# Pairing a small helical binder with a DUF4265 surface

How do you hold on to a surface that is both greasy and charged? Our target, a DUF4265 domain-containing protein from Flavobacterium, offers strands bearing hydrophobic side chains, next to a helix rich in acids and bases. A binder has to cover the nonpolar patches while paying for any charge it takes out of water.

The target sequence: MIATDDIFYAEYDETEERFMHRKTIQNSGNSIVQVAILEKGFDKEIIREKLKAINCLSEGLNETFFAVEIAKDVDYSLVRSLLNEYESQDIIEFAEPCLSEKHRADLLKN

Our starting minibinder, 67 residues long: SREEMEEFARLRDRALNIMLATNNGDQDKFLKYARMLIRIIRLANEHPERIKEIIQLAKELVELVSQ

Predicted structure:
Amino acid sequence: MIATDDIFYAEYDETEERFMHRKTIQNSGNSIVQVAILEKGFDKEIIREKLKAINCLSEGLNETFFAVEIAKDVDYSLVRSLLNEYESQDIIEFAEPCLSEKHRADLLKN
Amino acid sequence: SREEMEEFARLRDRALNIMLATNNGDQDKFLKYARMLIRIIRLANEHPERIKEIIQLAKELVELVSQ
């Protein structure tokens, strides 16, 4: 079946593009966090708006998953504290696939 | 090593891309795979010395989401 090969090539191209984008972000001193909404019916926009209030823009990937770009000048300890609060309530899980040296250092200040 | 971390990063991103392309309409299945991916990313951050094992886990996740 040849149709699956066409889909596979498109996915491969997107994967390489996503990888290069994330590497560029990390090299700039910025970071990326990925958030999964565990609680059914929870509106991810609630968390995205709180992140926006501390200057972190995000991109919704689907109804239960979004990505956050953390600019270099943002204090990452604030972001981690917010996300940990929601995780402690079993509302989300999150991962830090691209955490810059600057943002790692933010966590050590305390 | 740097080469191993880059291999992991490519597998990580490949798994997510496949998940978004093939399971986006099934939120329960997508979330199941997303939690697996999150756990693998956390393991890589917490135990980078286990990178060879983490790469294998990421390969297995890519195979799983490709079904």

Nothing here is measured in a lab; every structure and every outcome is computed. At each step we make substitutions in the template, the best binder so far, and compare the variant with it.

## Helix 2 and the neighboring contacts

We begin on the binder's helix 2 with Q27K, D28W, R35E and R42I. Q27 rests against the target's E63, while D28, R35 and R42 form salt bridges with its K40, E93 and E87, respectively. The short version: likely much worse binding. No reliable pose emerges. Removing those bridges and facing the target's E93 with another acid is a plausible cause, though we cannot divide the blame.

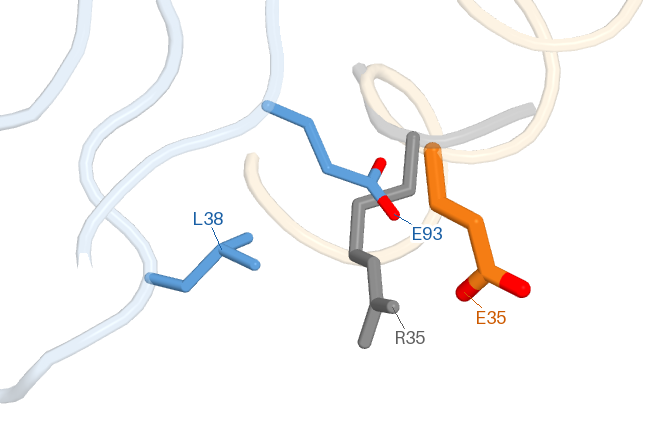
R35E, laid onto the earlier design's pose near the target's L38 and E93, with the old side chain gray, the new one orange and target residues blue. Throughout, dashed lines are the polar contacts of just the one model drawn; the discussion ignores those that don't recur across predictions.

Step two pairs D13Y, on helix 1, with R42K. D13 lies against the target's R18 and bridges to its R22; R42 holds the target's E87 and hydrogen-bonds to its F94 backbone. What the pair does, basically, is leave predicted binding as it was. The tyrosine lies along the target's R18, F19 and R22, perhaps replacing charge pairing with packing. The lysine keeps the bridge without the backbone bond.

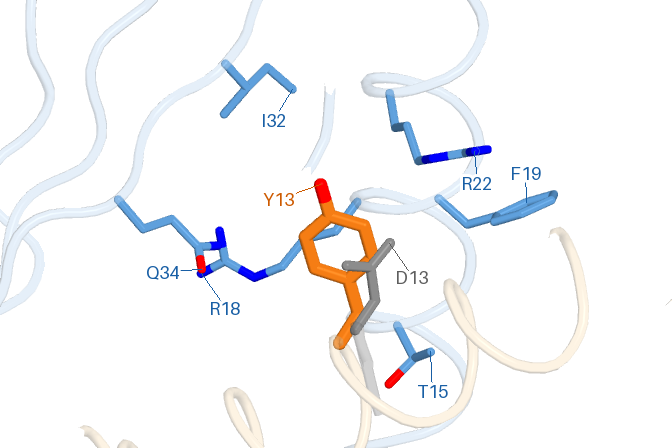
D13Y with the target's R18, F19 and R22.

Next come R35M and I38K. Besides bridging to the target's E93, R35 leans on its L38, and I38 sits over its E93, F94 and A95. Against the template, this variant likely loses on binding, by a wide margin. It has no dependable placement. A lost salt bridge could be responsible, as could a charge pushed into a closely packed spot.

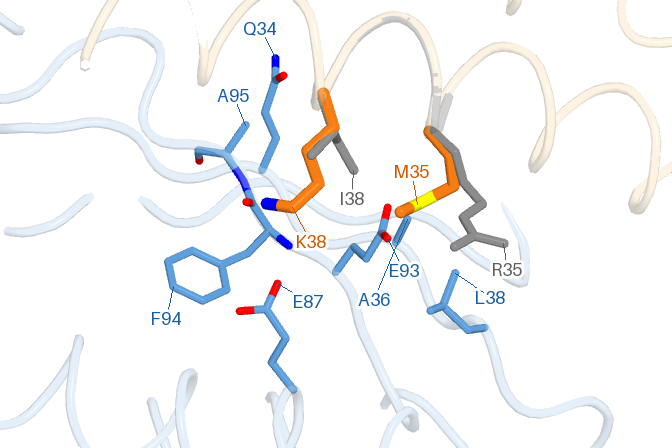
I38K and R35M, laid onto the earlier design's pose near the target's L38, E93, F94 and A95.

Now take L20R, L31K, I41E and R42K. The old L20 touches the target's L61, L31 its L38, and I41 its A95 and P97, while R42 pairs with its E87. Model output: severely impaired binding, with no trustworthy pose. R42K was tolerated in step two, so suspicion falls on the swaps that put charges in place of hydrophobic contacts.

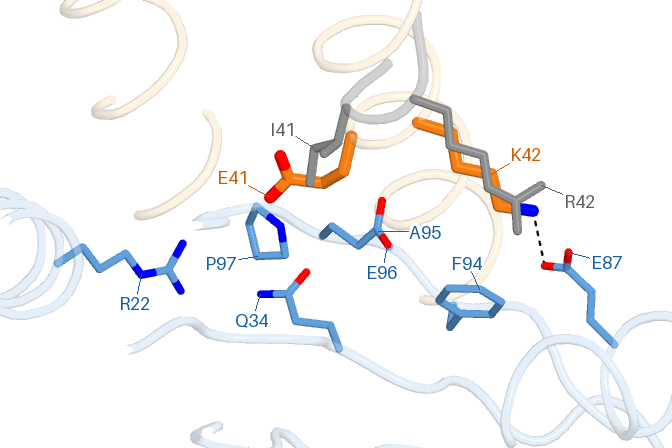
I41E and R42K with the target's E87, F94, A95 and P97.

Step five combines R14D, Q27P and L31F, at positions that touch the target's T15, E63 and L38, respectively. Carrying these, the binder is predicted to bind far worse than the template. D14 meets the target's F8, P27 has no lasting partner, and F31 reaches the target's L38 and T64. Elsewhere, the binder's R10 loses its bridge to the target's E16, and R42 its backbone bond. The interface seems to shift, with no single cause identifiable.

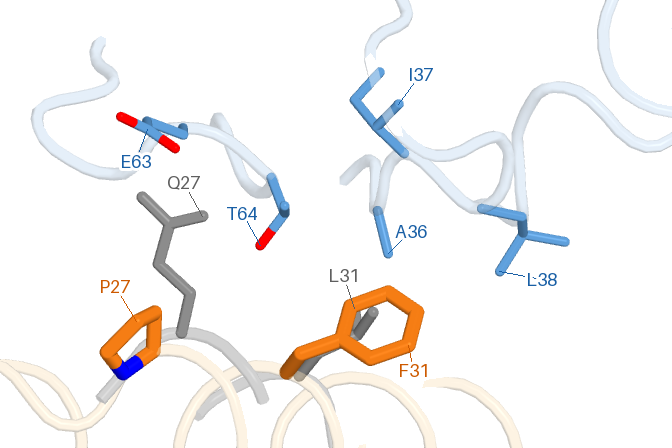
L31F and Q27P with the target's L38, E63 and T64.

## Helix 1 and the edges of the site

We turn to E6W, R12M and R39K. E6 only grazes the target's F19 and K23. R12 contacts the target's P97 but sits near its positive R22, and R39 bridges to its E93. Of the two, template and variant, the better predicted binder is the variant, which becomes our template. W6 lies against the target's F19 and K23, M12 and K39 make no steady contact, and the binder's N17 gains a hydrogen bond to the target's E14 backbone. Added packing or relief of charge repulsion could each explain the gain.

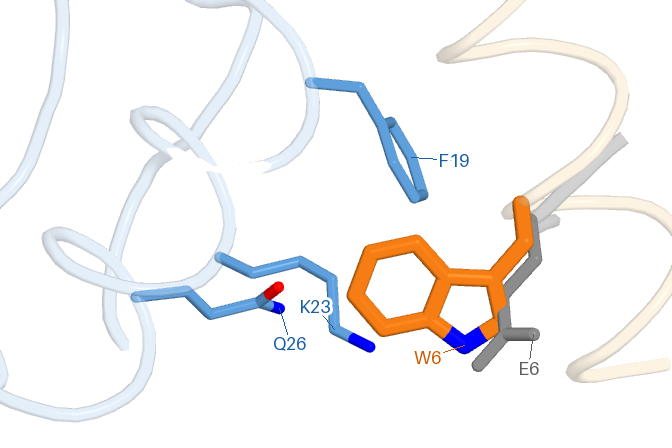
E6W with the target's F19, K23 and Q26.

Step seven tries A9Q and T22R on helix 1. A9 touches the target's F19 and R22; the binder's T22 has no regular partner. The short version: likely no change in binding. Q9 keeps those contacts and hydrogen-bonds to the target's K23, while the new arginine finds no partner. An exposed hydrogen bond may earn little, since water serves about as well.

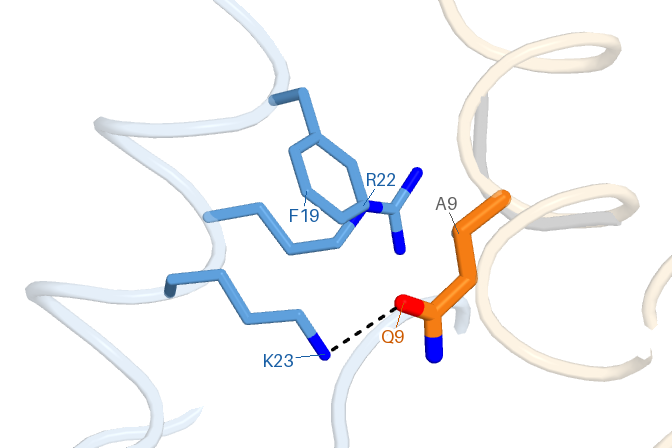
A9Q with the target's F19, R22 and K23.

Then come I41Y and E63V. I41 covers the target's A95 and P97, and the binder's E63, on helix 3, is out of contact. What these do, basically, is leave expected binding unchanged. Y41 keeps the packing and adds a hydrogen bond to the target's R22, while V63 stays clear. There seems to be room for a ring here, but no evident reward.

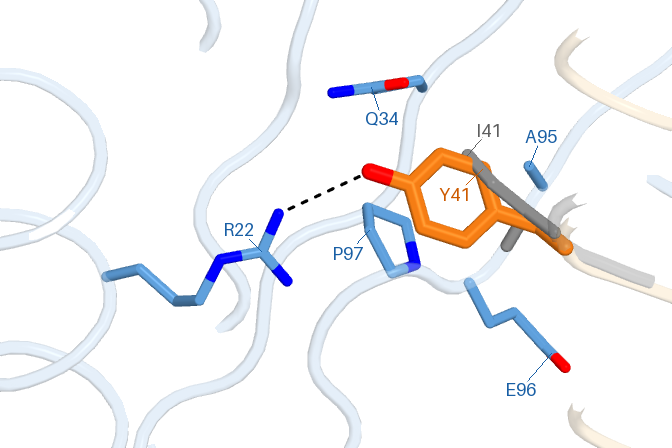
I41Y with the target's R22, A95 and P97.

Step nine joins A9Q to L16P. A9 meets the target's F19 and R22, and L16 rests on its R18 and F65. Against the template, the pair likely loses on binding. Q9 now touches only the target's R22, P16 merely brushes its Q34 and L61, and the binder's N17 loses hydrogen bonds to the target's E14 and T15. Since A9Q was tolerated earlier, proline is the likelier culprit: it removes leucine's reach and lacks the backbone NH a helix needs.

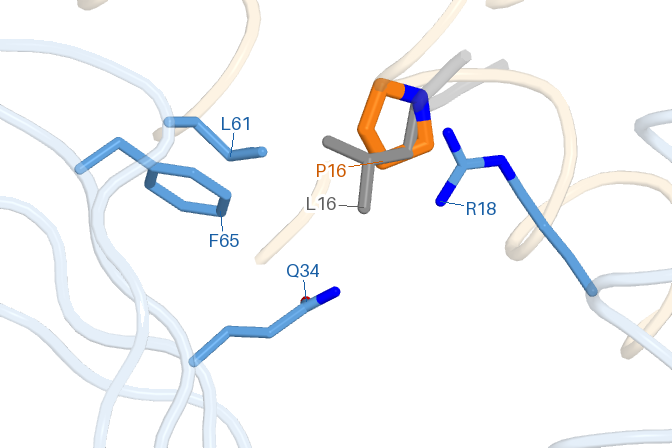
L16P with the target's R18, Q34, L61 and F65.

What about L16W, with F30Y and E63V? L16 and F30 both contact the target's F65, with L16 also on its R18 and F30 on its N62; the binder's E63 has no partner. Model output: greatly impaired binding, and no convincing pose. E63V passed quietly before, which suggests that the larger ring, the added hydroxyl or both crowd the region around the target's F65.

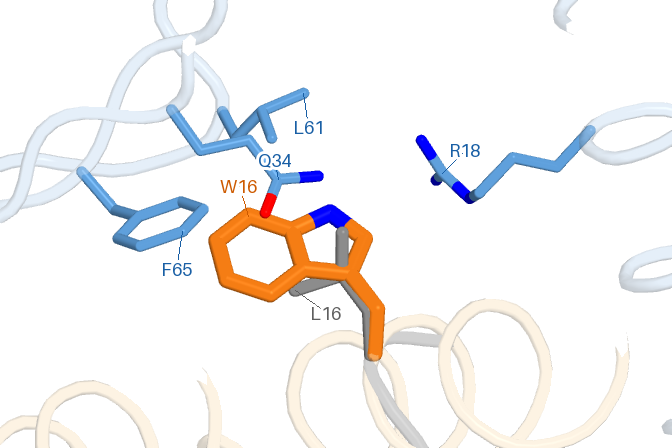
L16W, laid onto the earlier design's pose near the target's R18, L61 and F65.

Step eleven is W6E with Q27P. W6 lies on the target's F19 and K23, and Q27 now hydrogen-bonds to its E63. Carrying both, the binder is expected to bind like the template. E6 touches the target's F19 and bridges to its K23, while P27 makes no steady contact. So the tryptophan looks dispensable, pointing toward R12M or R39K in step six. Likewise, R14D and L31F become the stronger suspects in step five.

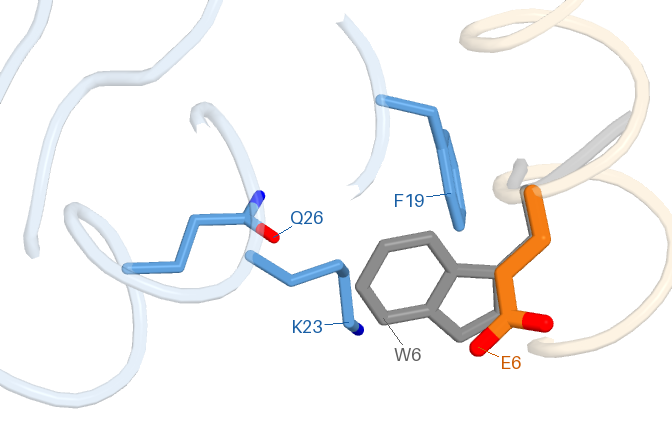
W6E with the target's F19, K23 and Q26.

Now we combine W6E, A9Q, T22R and N24S. W6 and A9 share the target's F19, the binder's T22 is unpartnered, and N24, in the loop, hydrogen-bonds to the target's N62. Of the two designs, the better predicted binder is the variant, and all four substitutions carry forward. E6 bridges to the target's K23, and Q9 lies on its F19 and R22. The binder's R22 now pairs with the target's E11, while S24 both bonds to and nestles against its N62. Only N24S is new to us; perhaps the smaller residue lets the loop settle, but the combination may be what matters.

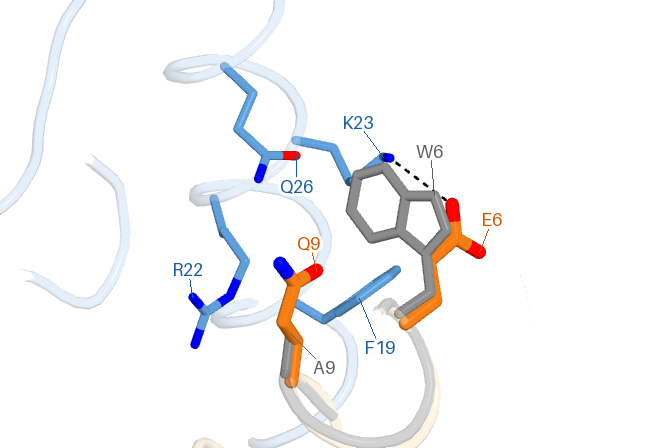
W6E and A9Q with the target's F19, R22 and K23.

## Across both contact helices

Step thirteen brings Q9M, R10Y, D28E and L31M. Q9 and R10 touch the target's F19, R10 and D28 bridge to its E16 and K40, and L31 now only skims its A36 and I37. The short version: likely worse binding. Y10 lies on the target's T15, E16 and F19, and M31 on its A36 and T64, but both bridges disappear. The binder's positions 6 and 9 also leave the target's F19. These losses may together outweigh the new packing.

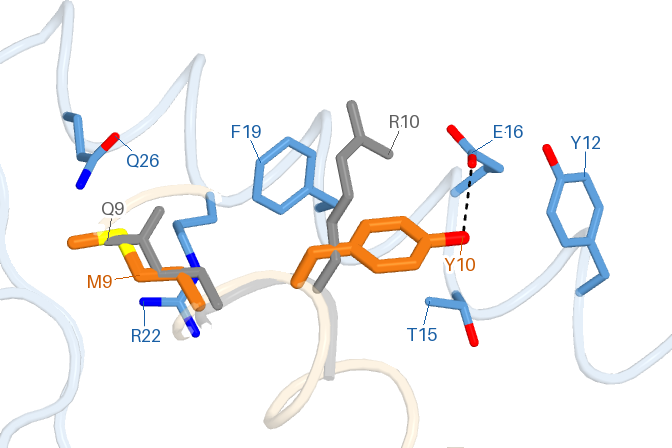
R10Y and Q9M with the target's T15, E16, F19 and R22.

Next are E4L and L31I. The binder's E4 has no steady partner, and L31 barely reaches the target's A36 and I37. What the pair does, basically, is boost predicted binding, giving us a new template. I31 settles against the target's L38, and the binder's R14 regains the target's T15. Isoleucine's branched shape may fit better here, although L4, still out of contact, could help indirectly.

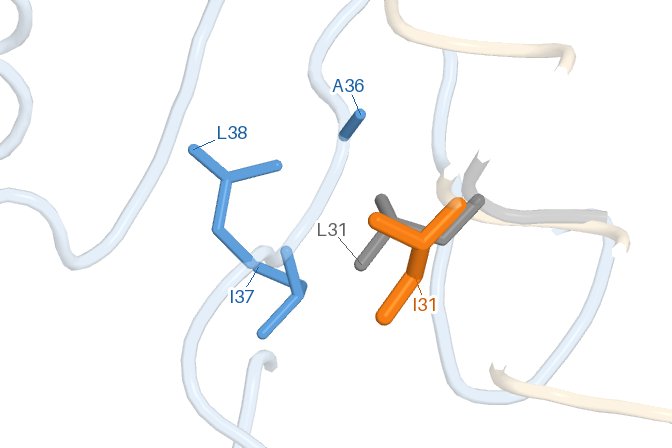
L31I with the target's A36, I37 and L38.

We follow with R10K, L20Q and D28H. R10 holds the target's E16 and F19, L20 its L61, and D28 its K40. Against the template, this set likely loses heavily on binding. K10 preserves arginine's contacts, and Q20 stays on the target's L61 while hydrogen-bonding to its R18. H28 is unpartnered, and the binder's S24 lets go of the target's N62. A polar group at position 20 may unsettle the nearby loop, though that is not isolated.

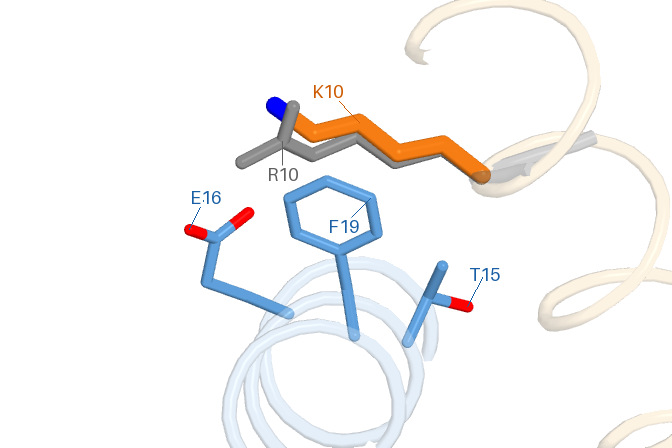
R10K with the target's T15, E16 and F19.

Step sixteen has R10S, D13E and R35Y, replacing residues that bridge to the target's E16, R22 and E93, respectively. Model output: strongly impaired binding. S10 loses contact, E13 bridges to the target's R18 instead, and Y35 keeps the packing without the charge pair. The binder's E6 also leaves the target's F19 and K23. Helix 1 may be slipping just as helix 2 loses an anchor.

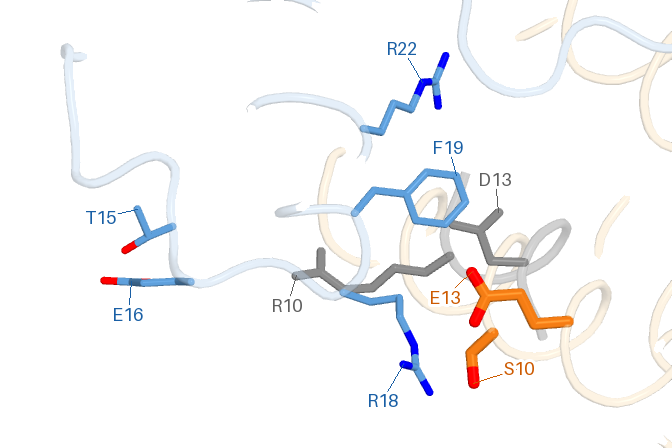
D13E and R10S with the target's E16, R18, F19 and R22.

Consider E6A, D13N, R22Q and A34Q. The binder's E6, D13 and R22 pair with the target's K23, R22 and E11, respectively, and A34 sits against its F65. Carrying these, the binder is predicted to bind much worse than the template. No credible pose is found. Neutralizing those charges could account for it, as could wedging glutamine into a space suited to alanine.

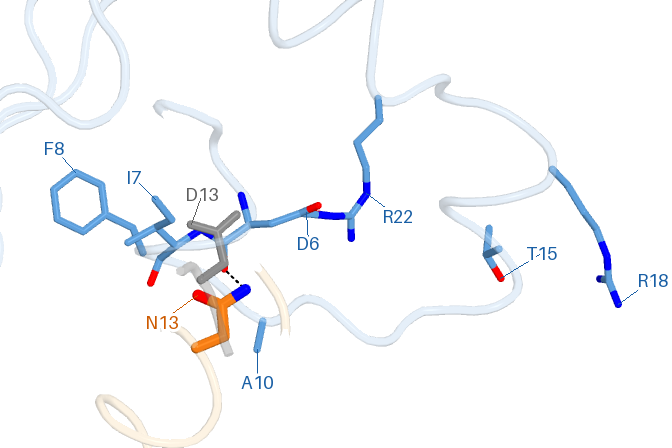
D13N with the target's T15, R18 and R22.

Step eighteen makes E6Y, R10E, D28E and I38L. E6, R10 and D28 bridge to the target's K23, E16 and K40, and I38 covers its E93, F94 and A95. Of the two designs, the better predicted binder is neither, so the template stays. Those bridges vanish, though E10 still touches the target's F19. L38 keeps isoleucine's contacts and extends to the target's Q34 and F65. Either that packing compensates or the bridges contribute little, which cautions us against blaming them alone for earlier losses.

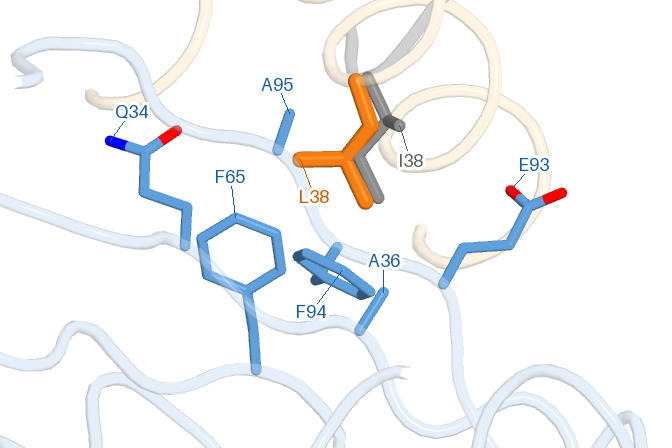
I38L with the target's Q34, F65, E93, F94 and A95.

## What this target wants

The best design comes from step fourteen and carries E4L, A9Q, R12M, T22R, N24S, L31I and R39K. It is predicted to bind far better than the start, with a confidently modelled interface.

Its sequence: SRELMEEFQRLMDRALNIMLARNSGDQDKFIKYARMLIKIIRLANEHPERIKEIIQLAKELVELVSQ

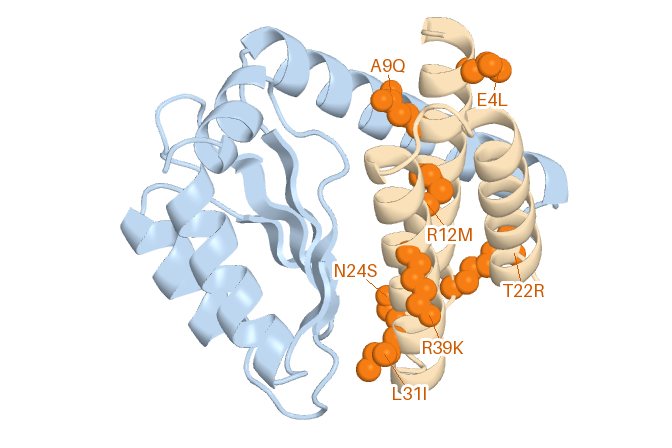
The final complex, with the target pale blue, the binder pale orange and side chains that differ from the start as orange spheres.

The predictions favor a closely fitted hydrophobic center, though grouped substitutions leave individual contributions uncertain. Keep the binder's L16, F30 and small A34 around the target's F65, and L20 on its L61. Isoleucine is favored at binder position 31, isoleucine or leucine at 38, and isoleucine or tyrosine at 41.

Around that center, the predictions favor the binder's R35 facing the target's E93, a positive residue at 42 facing its E87, and aspartate or tyrosine at 13 beside its R18 and R22. The best design also uses the binder's N17, R22 and S24 as polar contacts, and has no positive charge at 12. The salt bridges from binder positions 6, 10 and 28 look more negotiable.

What the predictions advise against is charge or polarity in the hydrophobic center, extra bulk at binder positions 16, 30 and 34, and proline in the middle of helix 1.